Variants of a minibinder against 2-oxo-4-hydroxy-4-carboxy-5-ureidoimidazoline decarboxylase

The target was 2-oxo-4-hydroxy-4-carboxy-5-ureidoimidazoline decarboxylase from Alphaproteobacteria.

Target sequence: MRPSELSGAEFIARFGGVYEASPWVAEAIWPLAKSGVLDSPEPLGREMRTVVDGASVEMRLALIRAHPQLASRARMADASVKEQAGAGLDQCSPEQFEAFQRLNAAYDARFGFPFIIAVKGLSRAEILAAFEARLANEPEAEFEGAIVQIHRIAAFRIADIFEDRAAV

Starting binder sequence: MSLEEAFEYAKRVLREMMKEPDPEVAEHAREMLEFVLKLEELFKKKGPAATQPERNFARNYLQLLARMFKRAARELEKARRRQ

This is the structural model for those sequences.
């Protein structure tokens, strides 16, 4: 699939959710994508990352805050549902579910935004360990780390769209 | 750049983008201009009631949009020359 061959509506439909609840990223790059210079995953991902990295701190914070918490019962986008299910987060024991809720609350209290980690390829134990470790980070470092994780999530979502398969 | 200057800049860039030969690109620019005009009307009605975070988001979005569309115009022109 080549992004340059999609209509604008089709491009936004496929790539508008690559950054959580942030179609403005895809909308900003669609005319560039139409030129053909973004017809593979790496250049497309790079330009989307550039749009996000060039945005104000307020826009980046809003992007971070749009992400669902891990192991949450709250409604989330289909891509997030599939990603968390792929990591087994819908299969948590009661103790694991409670641990995630406690950590989500502590993280939000300390940083004011949700904990973000690209869960693809990680076990529940690895995710919990990362969660606990990152709770000790300095706020500025954690903000930047959250953005790095958002870019990783976006890269996985872009790859899945190019391979024409559902994100896991 | 002030919020008002950002609105004028974005509108100017979008109006130029509406001249693109590709009708889908021109229509996308038109839709984005409609959104920008509605947003501008909203901020005019709010006046001093608009919060600083709201103004900051709008200003930064408008500048980002304008930069990306200007770059896209350059790349679309290059693509046309390569045929």
């Amino acid at each position: 699939m080549r992004p340059s061959e999609l209509s604008g509506a089709e491009f936004i439909a496929r790539f508008g959710g690559v950054y959580e609840a942030s179609p403005w990223v895809a909308e900003a790059i669609w005319p560039l994508a139409k030129s053909g210079v973004l017809d593979s995953p790496e250049p497309l991902g790079r330009e989307m990352r550039t749009v996000v990295d060039g945005a104000s701190v307020e826009m980046r914070l809003a992007l971070i805050r749009a992400h669902p918490q891990l192991a949450s019962r709250a409604r989330m986008a289909d891509a997030s549902v599939k990603e968390q299910a792929g990591a087994g987060l819908d299969q948590c024991s009661p103790e694991q579910f409670e641990a995630f809720q406690r950590l989500n609350a502590a993280y939000d209290a300390r940083f004011g935004f949700p904990f973000i980690i690209a869960v693809k390829g990680l076990s529940r134990a690895e995710i919990l360990a990362a969660f606990e470790a990152r709770l000790a980070n300095e706020p500025e470092a954690e903000f930047e780390g959250a953005i790095v994780q958002i870019h990783r999530i976006a890269a996985f979502r872009i790859a899945d769209i190019f391979e024409d398969r559902a994100a896991v | 750049m002030s919020l008002e200057e950002a609105f004028e800049y974005a509108k100017r860039v979008l109006r130029e983008m509406m001249k693109e030969p590709d009708p889908e690109v021109a229509e996308h620019a038109r839709e984005m201009l409609e959104f920008v005009l509605k947003l501008e009307e909203l901020f005019k009605k709010k006046g001093p009631a608009a919060t600083q975070p709201e103004r900051n988001f709008a200003r930064n979005y408008l500048q980002l949009l304008a930069r990306m569309f200007k770059r896209a115009a350059r790349e679309l022109e290059k693509a046309r020359r390569r045929q």

All structures and changes in binding were computed, and none was measured.

The first design combined F57Y and L64A in binder helix 3 and was predicted to be neutral, leaving the starting sequence as the incumbent, or best design so far. Unlike Phe57, Tyr57 engaged the target, meeting its Ser56 and Val57 and hydrogen bonding to its Arg60. Ala64 lost the leucine's marginal contact with target Val51, so gain and loss may have cancelled.

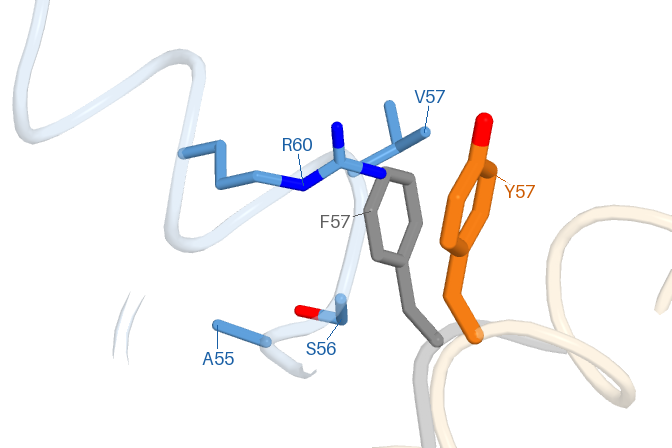
F57Y near target Ser56, Val57 and Arg60, with the old binder laid onto the new pose, the old side chain gray, the new one orange and target residues blue. These views use one predicted model apiece and draw its polar contacts as dashes; the discussion ignores those that don't recur across predictions.

E24Y, in helix 2, was expected neither to help nor to hurt. Binder Glu24 had rested against target Trp30, which the tyrosine only grazed despite its aromatic ring.

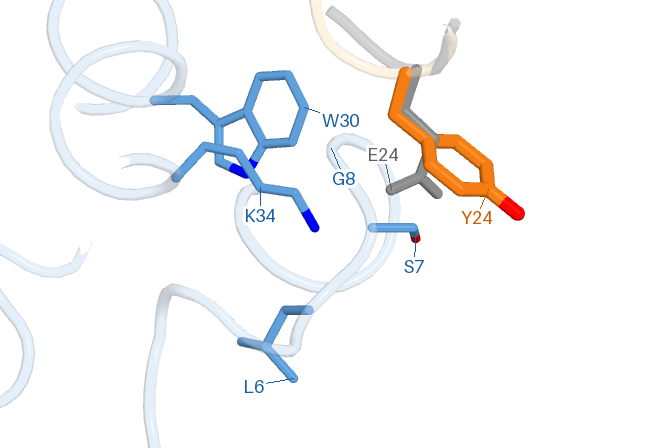
E24Y beside target Ser7, Gly8, Trp30 and Lys34.

N60S, in helix 3, was predicted to be strongly beneficial and was carried forward. Binder Asn60 had made no persistent contact, whereas Ser60 sat against target Ser56 and hydrogen bonded to its backbone. Binder Leu65 also gained contact with target Ala28, and binder Met68 with target Glu47. The shorter polar side chain probably let the helix settle more closely against the target.

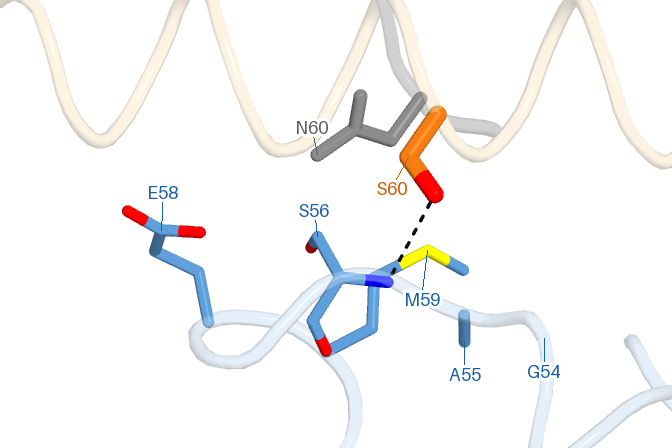
N60S with target Gly54, Ala55, Ser56, Glu58 and Met59.

Together, F57E and L64P were expected to hurt and were not kept. In the incumbent, Phe57 lay against target Glu58 and Met59; Glu57 instead formed a salt bridge with target Arg60 and a hydrogen bond to the backbone of target Val57. Pro64 lost the leucine's light contacts with target Val51 and Met59, and binder Tyr61 and Met68 parted from target Met59 and Glu47, respectively. Proline may have distorted helix 3, but neither edit was tested alone.

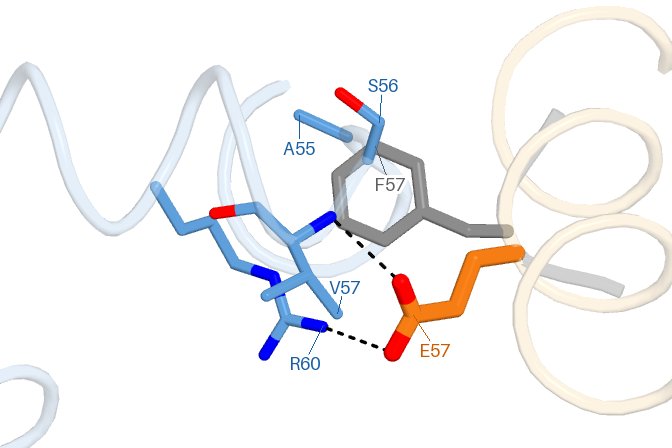
F57E near target Ser56, Val57 and Arg60, with the old binder laid onto the new pose.

For M68F, also in helix 3, the prediction was neutral. The ring kept the methionine's contact with target Val51 but exchanged target Ala28 and Glu47 for Ile29 and Thr50. Elsewhere, binder Glu24 gained a hydrogen bond to the backbone of target Gly8, while binder Met17 and Leu65 lost contacts, suggesting an even trade.

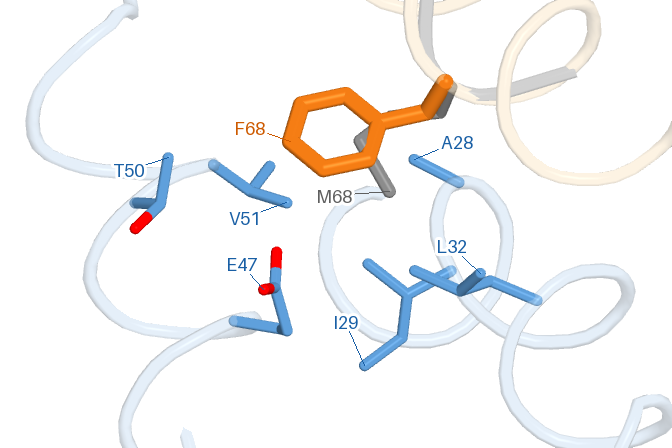
M68F among target Ala28, Ile29, Glu47, Thr50 and Val51.

P53H, early in helix 3, was predicted to be deleterious. Both proline and histidine touched target Glu58, so the local contacts did not explain the result. Farther along, binder Leu65 lost target Ala28 and binder Met68 lost target Glu47, possibly reflecting a shift of the helix.

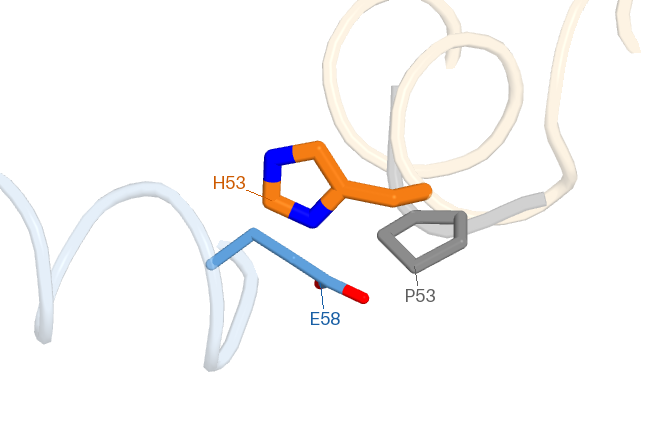
P53H beside target Glu58.

The design pairing F57Y with L76N was expected to hurt severely. Tyr57 kept the phenylalanine's contacts with target Glu58 and Met59. Late in helix 3, Leu76 had lain against target Lys34 and Ser35, but Asn76 reached only Ser35. Binder Glu24 picked up target Lys34, while binder Met17, His28 and Leu65 lost packing against target Pro31, Glu27 and Ala28, respectively.

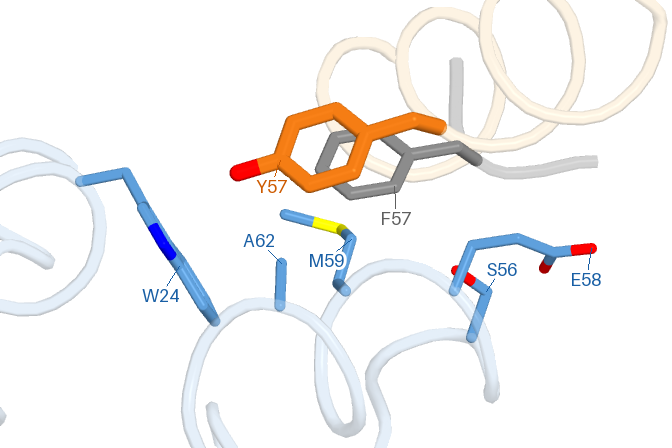
F57Y, from the paired design, with target Trp24, Glu58, Met59 and Ala62.

F57Y alone was predicted to be beneficial and gave the new incumbent. The ring again met target Glu58 and Met59, and binder Ser60 now also touched that methionine. The hydroxyl may suit this partly polar surface, although no new hydrogen bond accounted for the gain. Because this design differed from the preceding one only at position 76, the earlier loss pointed to L76N, plausibly through reduced nonpolar contact with the hydrocarbon stem of target Lys34.

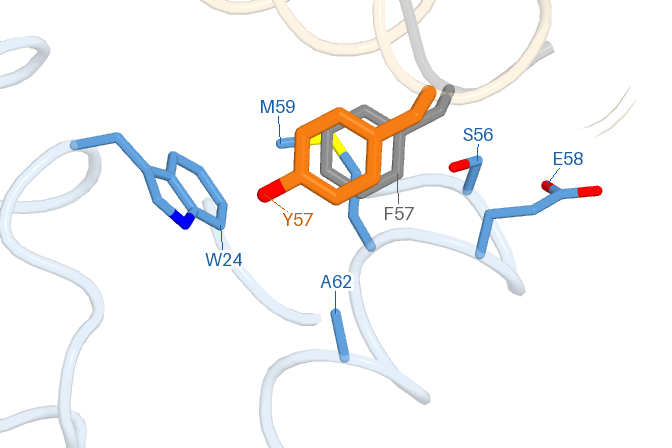
F57Y alone, with target Trp24, Glu58, Met59 and Ala62.

F35K in helix 2 and L64I in helix 3 were jointly expected to help, and both were carried forward. Binder Phe35 had lacked a stable partner on the target, whereas Lys35 formed a salt bridge with target Glu27. Leu64 had by now come to touch target Trp24, Gly54 and Ala55, and Ile64 retained Trp24 and Ala55. Either the charge pair or the reshaped nonpolar side chain could have been responsible.

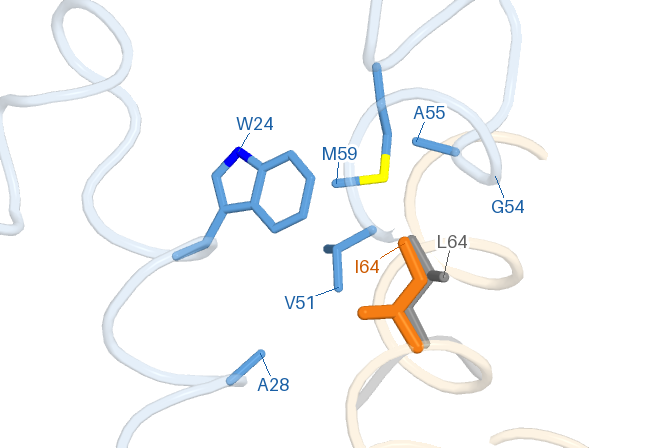
L64I among target Trp24, Val51, Gly54, Ala55 and Met59.

A72G, in helix 3, was predicted to be neutral and was not retained. The alanine had fitted against target Pro31 and Leu32, which glycine only skimmed. Binder Asp22 and Val25 lost their interactions with target Lys34, while binder Met17 regained target Pro31. The methyl group thus appeared dispensable.

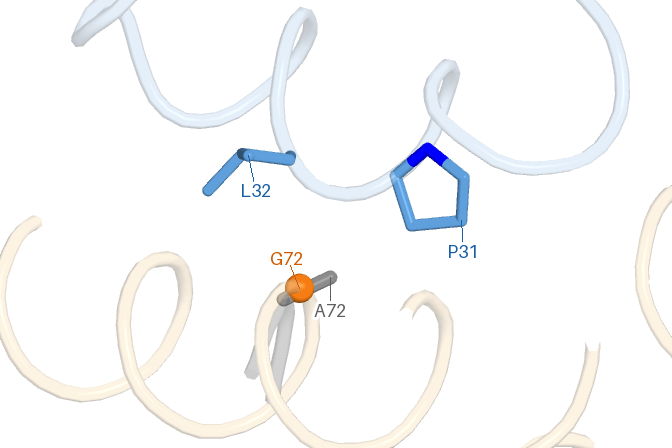
A72G opposite target Pro31 and Leu32.

F69V, a turn earlier in that helix, was expected to make little difference. Valine gave up the ring's contacts with target Ala28 and Pro31, and binder Asp22 lost its salt bridge to target Lys34. Binder Met17 again returned to target Pro31, which may have compensated.

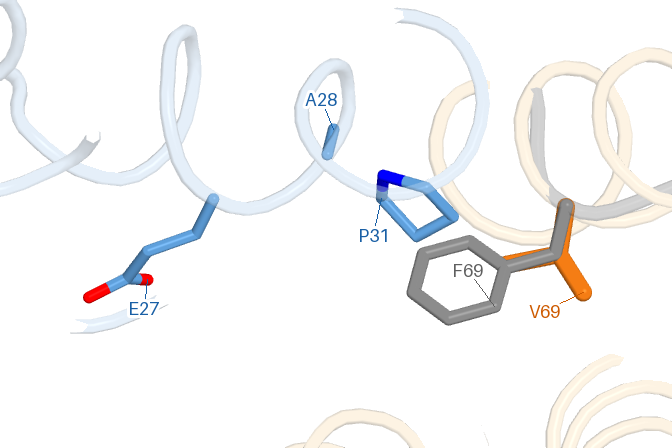
F69V near target Glu27, Ala28 and Pro31.

Combining H28F with P53E gave a neutral prediction. In helix 2, Phe28 kept the histidine's packing against target Glu27, Trp30 and Pro31 and added target Gly8, but lost the hydrogen bond to the Glu27 backbone. Binder Glu53 met target Glu58 more fully than proline had, although this brought like charges together. Opposing effects may have balanced.

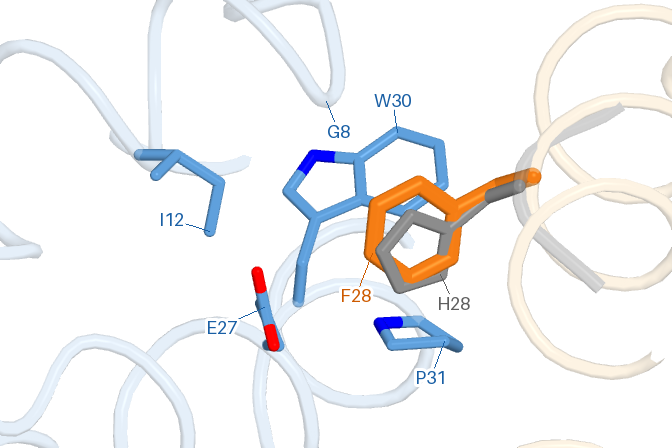
H28F with target Gly8, Glu27, Trp30 and Pro31.

H28L with M68Y was predicted to be deleterious. Leu28 stayed against target Trp30 and Pro31 but lost both the hydrogen bond and the packing with target Glu27. Tyr68 kept target Ala28 and Val51 and traded Glu47 for Ile29, while binder Ile64 and Leu65 separated from target Trp24 and Ala28. Since phenylalanine had been tolerated at both edited positions, the missing ring at 28 or the added hydroxyl at 68 was a plausible cause.

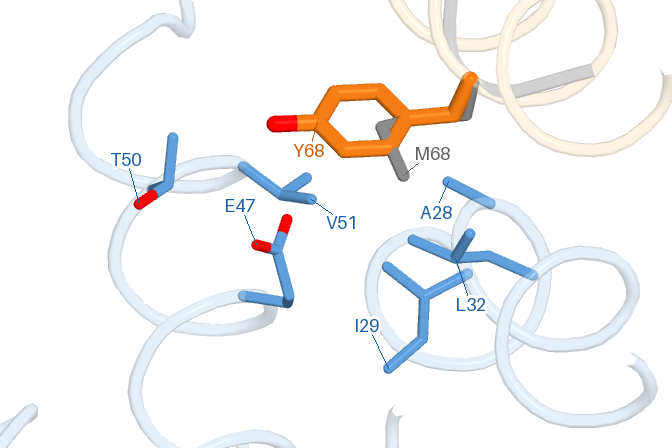
M68Y among target Ala28, Ile29, Glu47 and Val51.

M32I, in helix 2, was expected to leave binding essentially unchanged. Both side chains touched target Glu27, and no other contact changed.

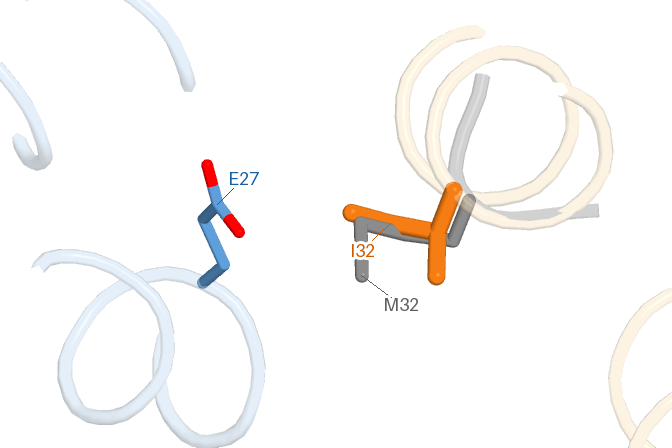
M32I beside target Glu27.

E75S, in helix 3, was predicted to be neutral. The glutamate had leaned on target Leu32, whereas the serine hydrogen bonded to target Ser35, apparently an interaction of similar value.

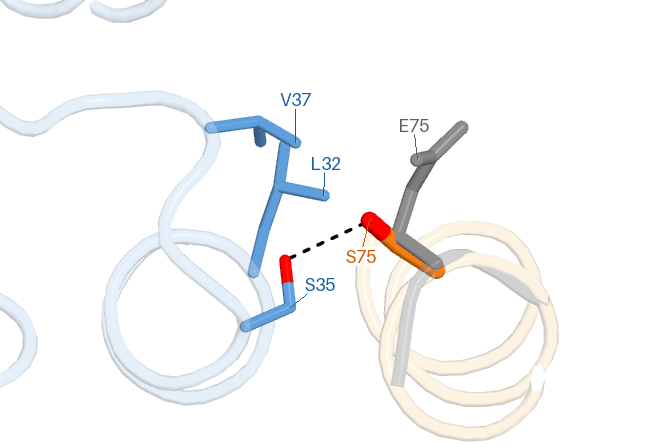
E75S with target Leu32, Ser35 and Val37.

K35F restored the starting residue and was expected neither to help nor to hurt, so the incumbent kept Lys35. The salt bridge to target Glu27 disappeared, while binder Met17 and Glu24 regained target Pro31 and Trp30. As Ile64 was still present, L64I probably supplied most of the earlier joint benefit, although its contacts did not show why.

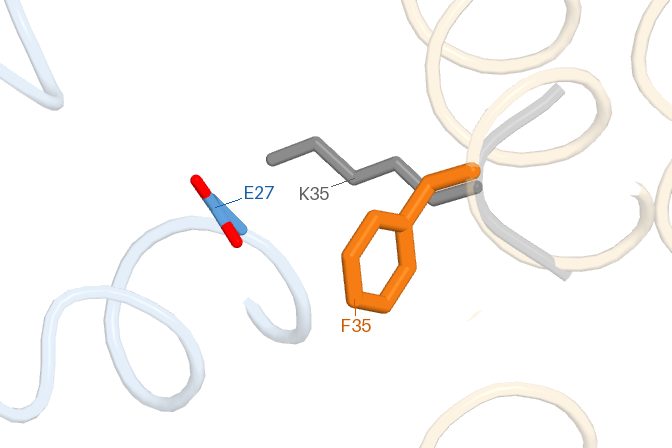
K35F beside target Glu27.

The best design overall carried F35K, F57Y, N60S and L64I. Together these edits were predicted to be strongly beneficial relative to the start, and the interface was modelled with confidence.

Final binder sequence: MSLEEAFEYAKRVLREMMKEPDPEVAEHAREMLEKVLKLEELFKKKGPAATQPERNYARSYLQILARMFKRAARELEKARRRQ

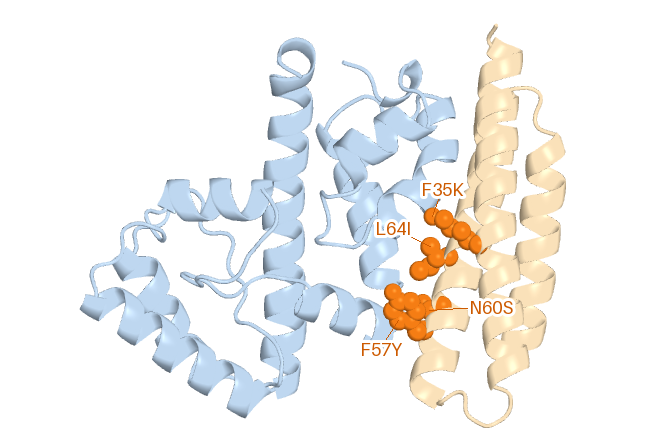
The final complex, with the target pale blue, the binder pale orange and side chains that differ from the start as orange spheres.

The predictions favored a binder whose helix 3 sat closely against target Trp24 and the stretch from Ala55 to Met59. This called for a small hydrogen-bonding serine at binder position 60, tyrosine at 57 and, probably, isoleucine at 64, with leucine at 76 covering target Lys34 and Ser35. Between these sites, methionine or phenylalanine at 68 suited target Val51, and a ring at 28 in helix 2 appeared to suit target Glu27, Trp30 and Pro31. Binder positions 24, 32, 35, 69, 72 and 75 tolerated the substitutions tried, so an added salt bridge or hydrogen bond was no assurance of a predicted gain. The predictions disfavored asparagine at 60 or 76, histidine at 53, and the combinations of Glu57 with Pro64 and Leu28 with Tyr68.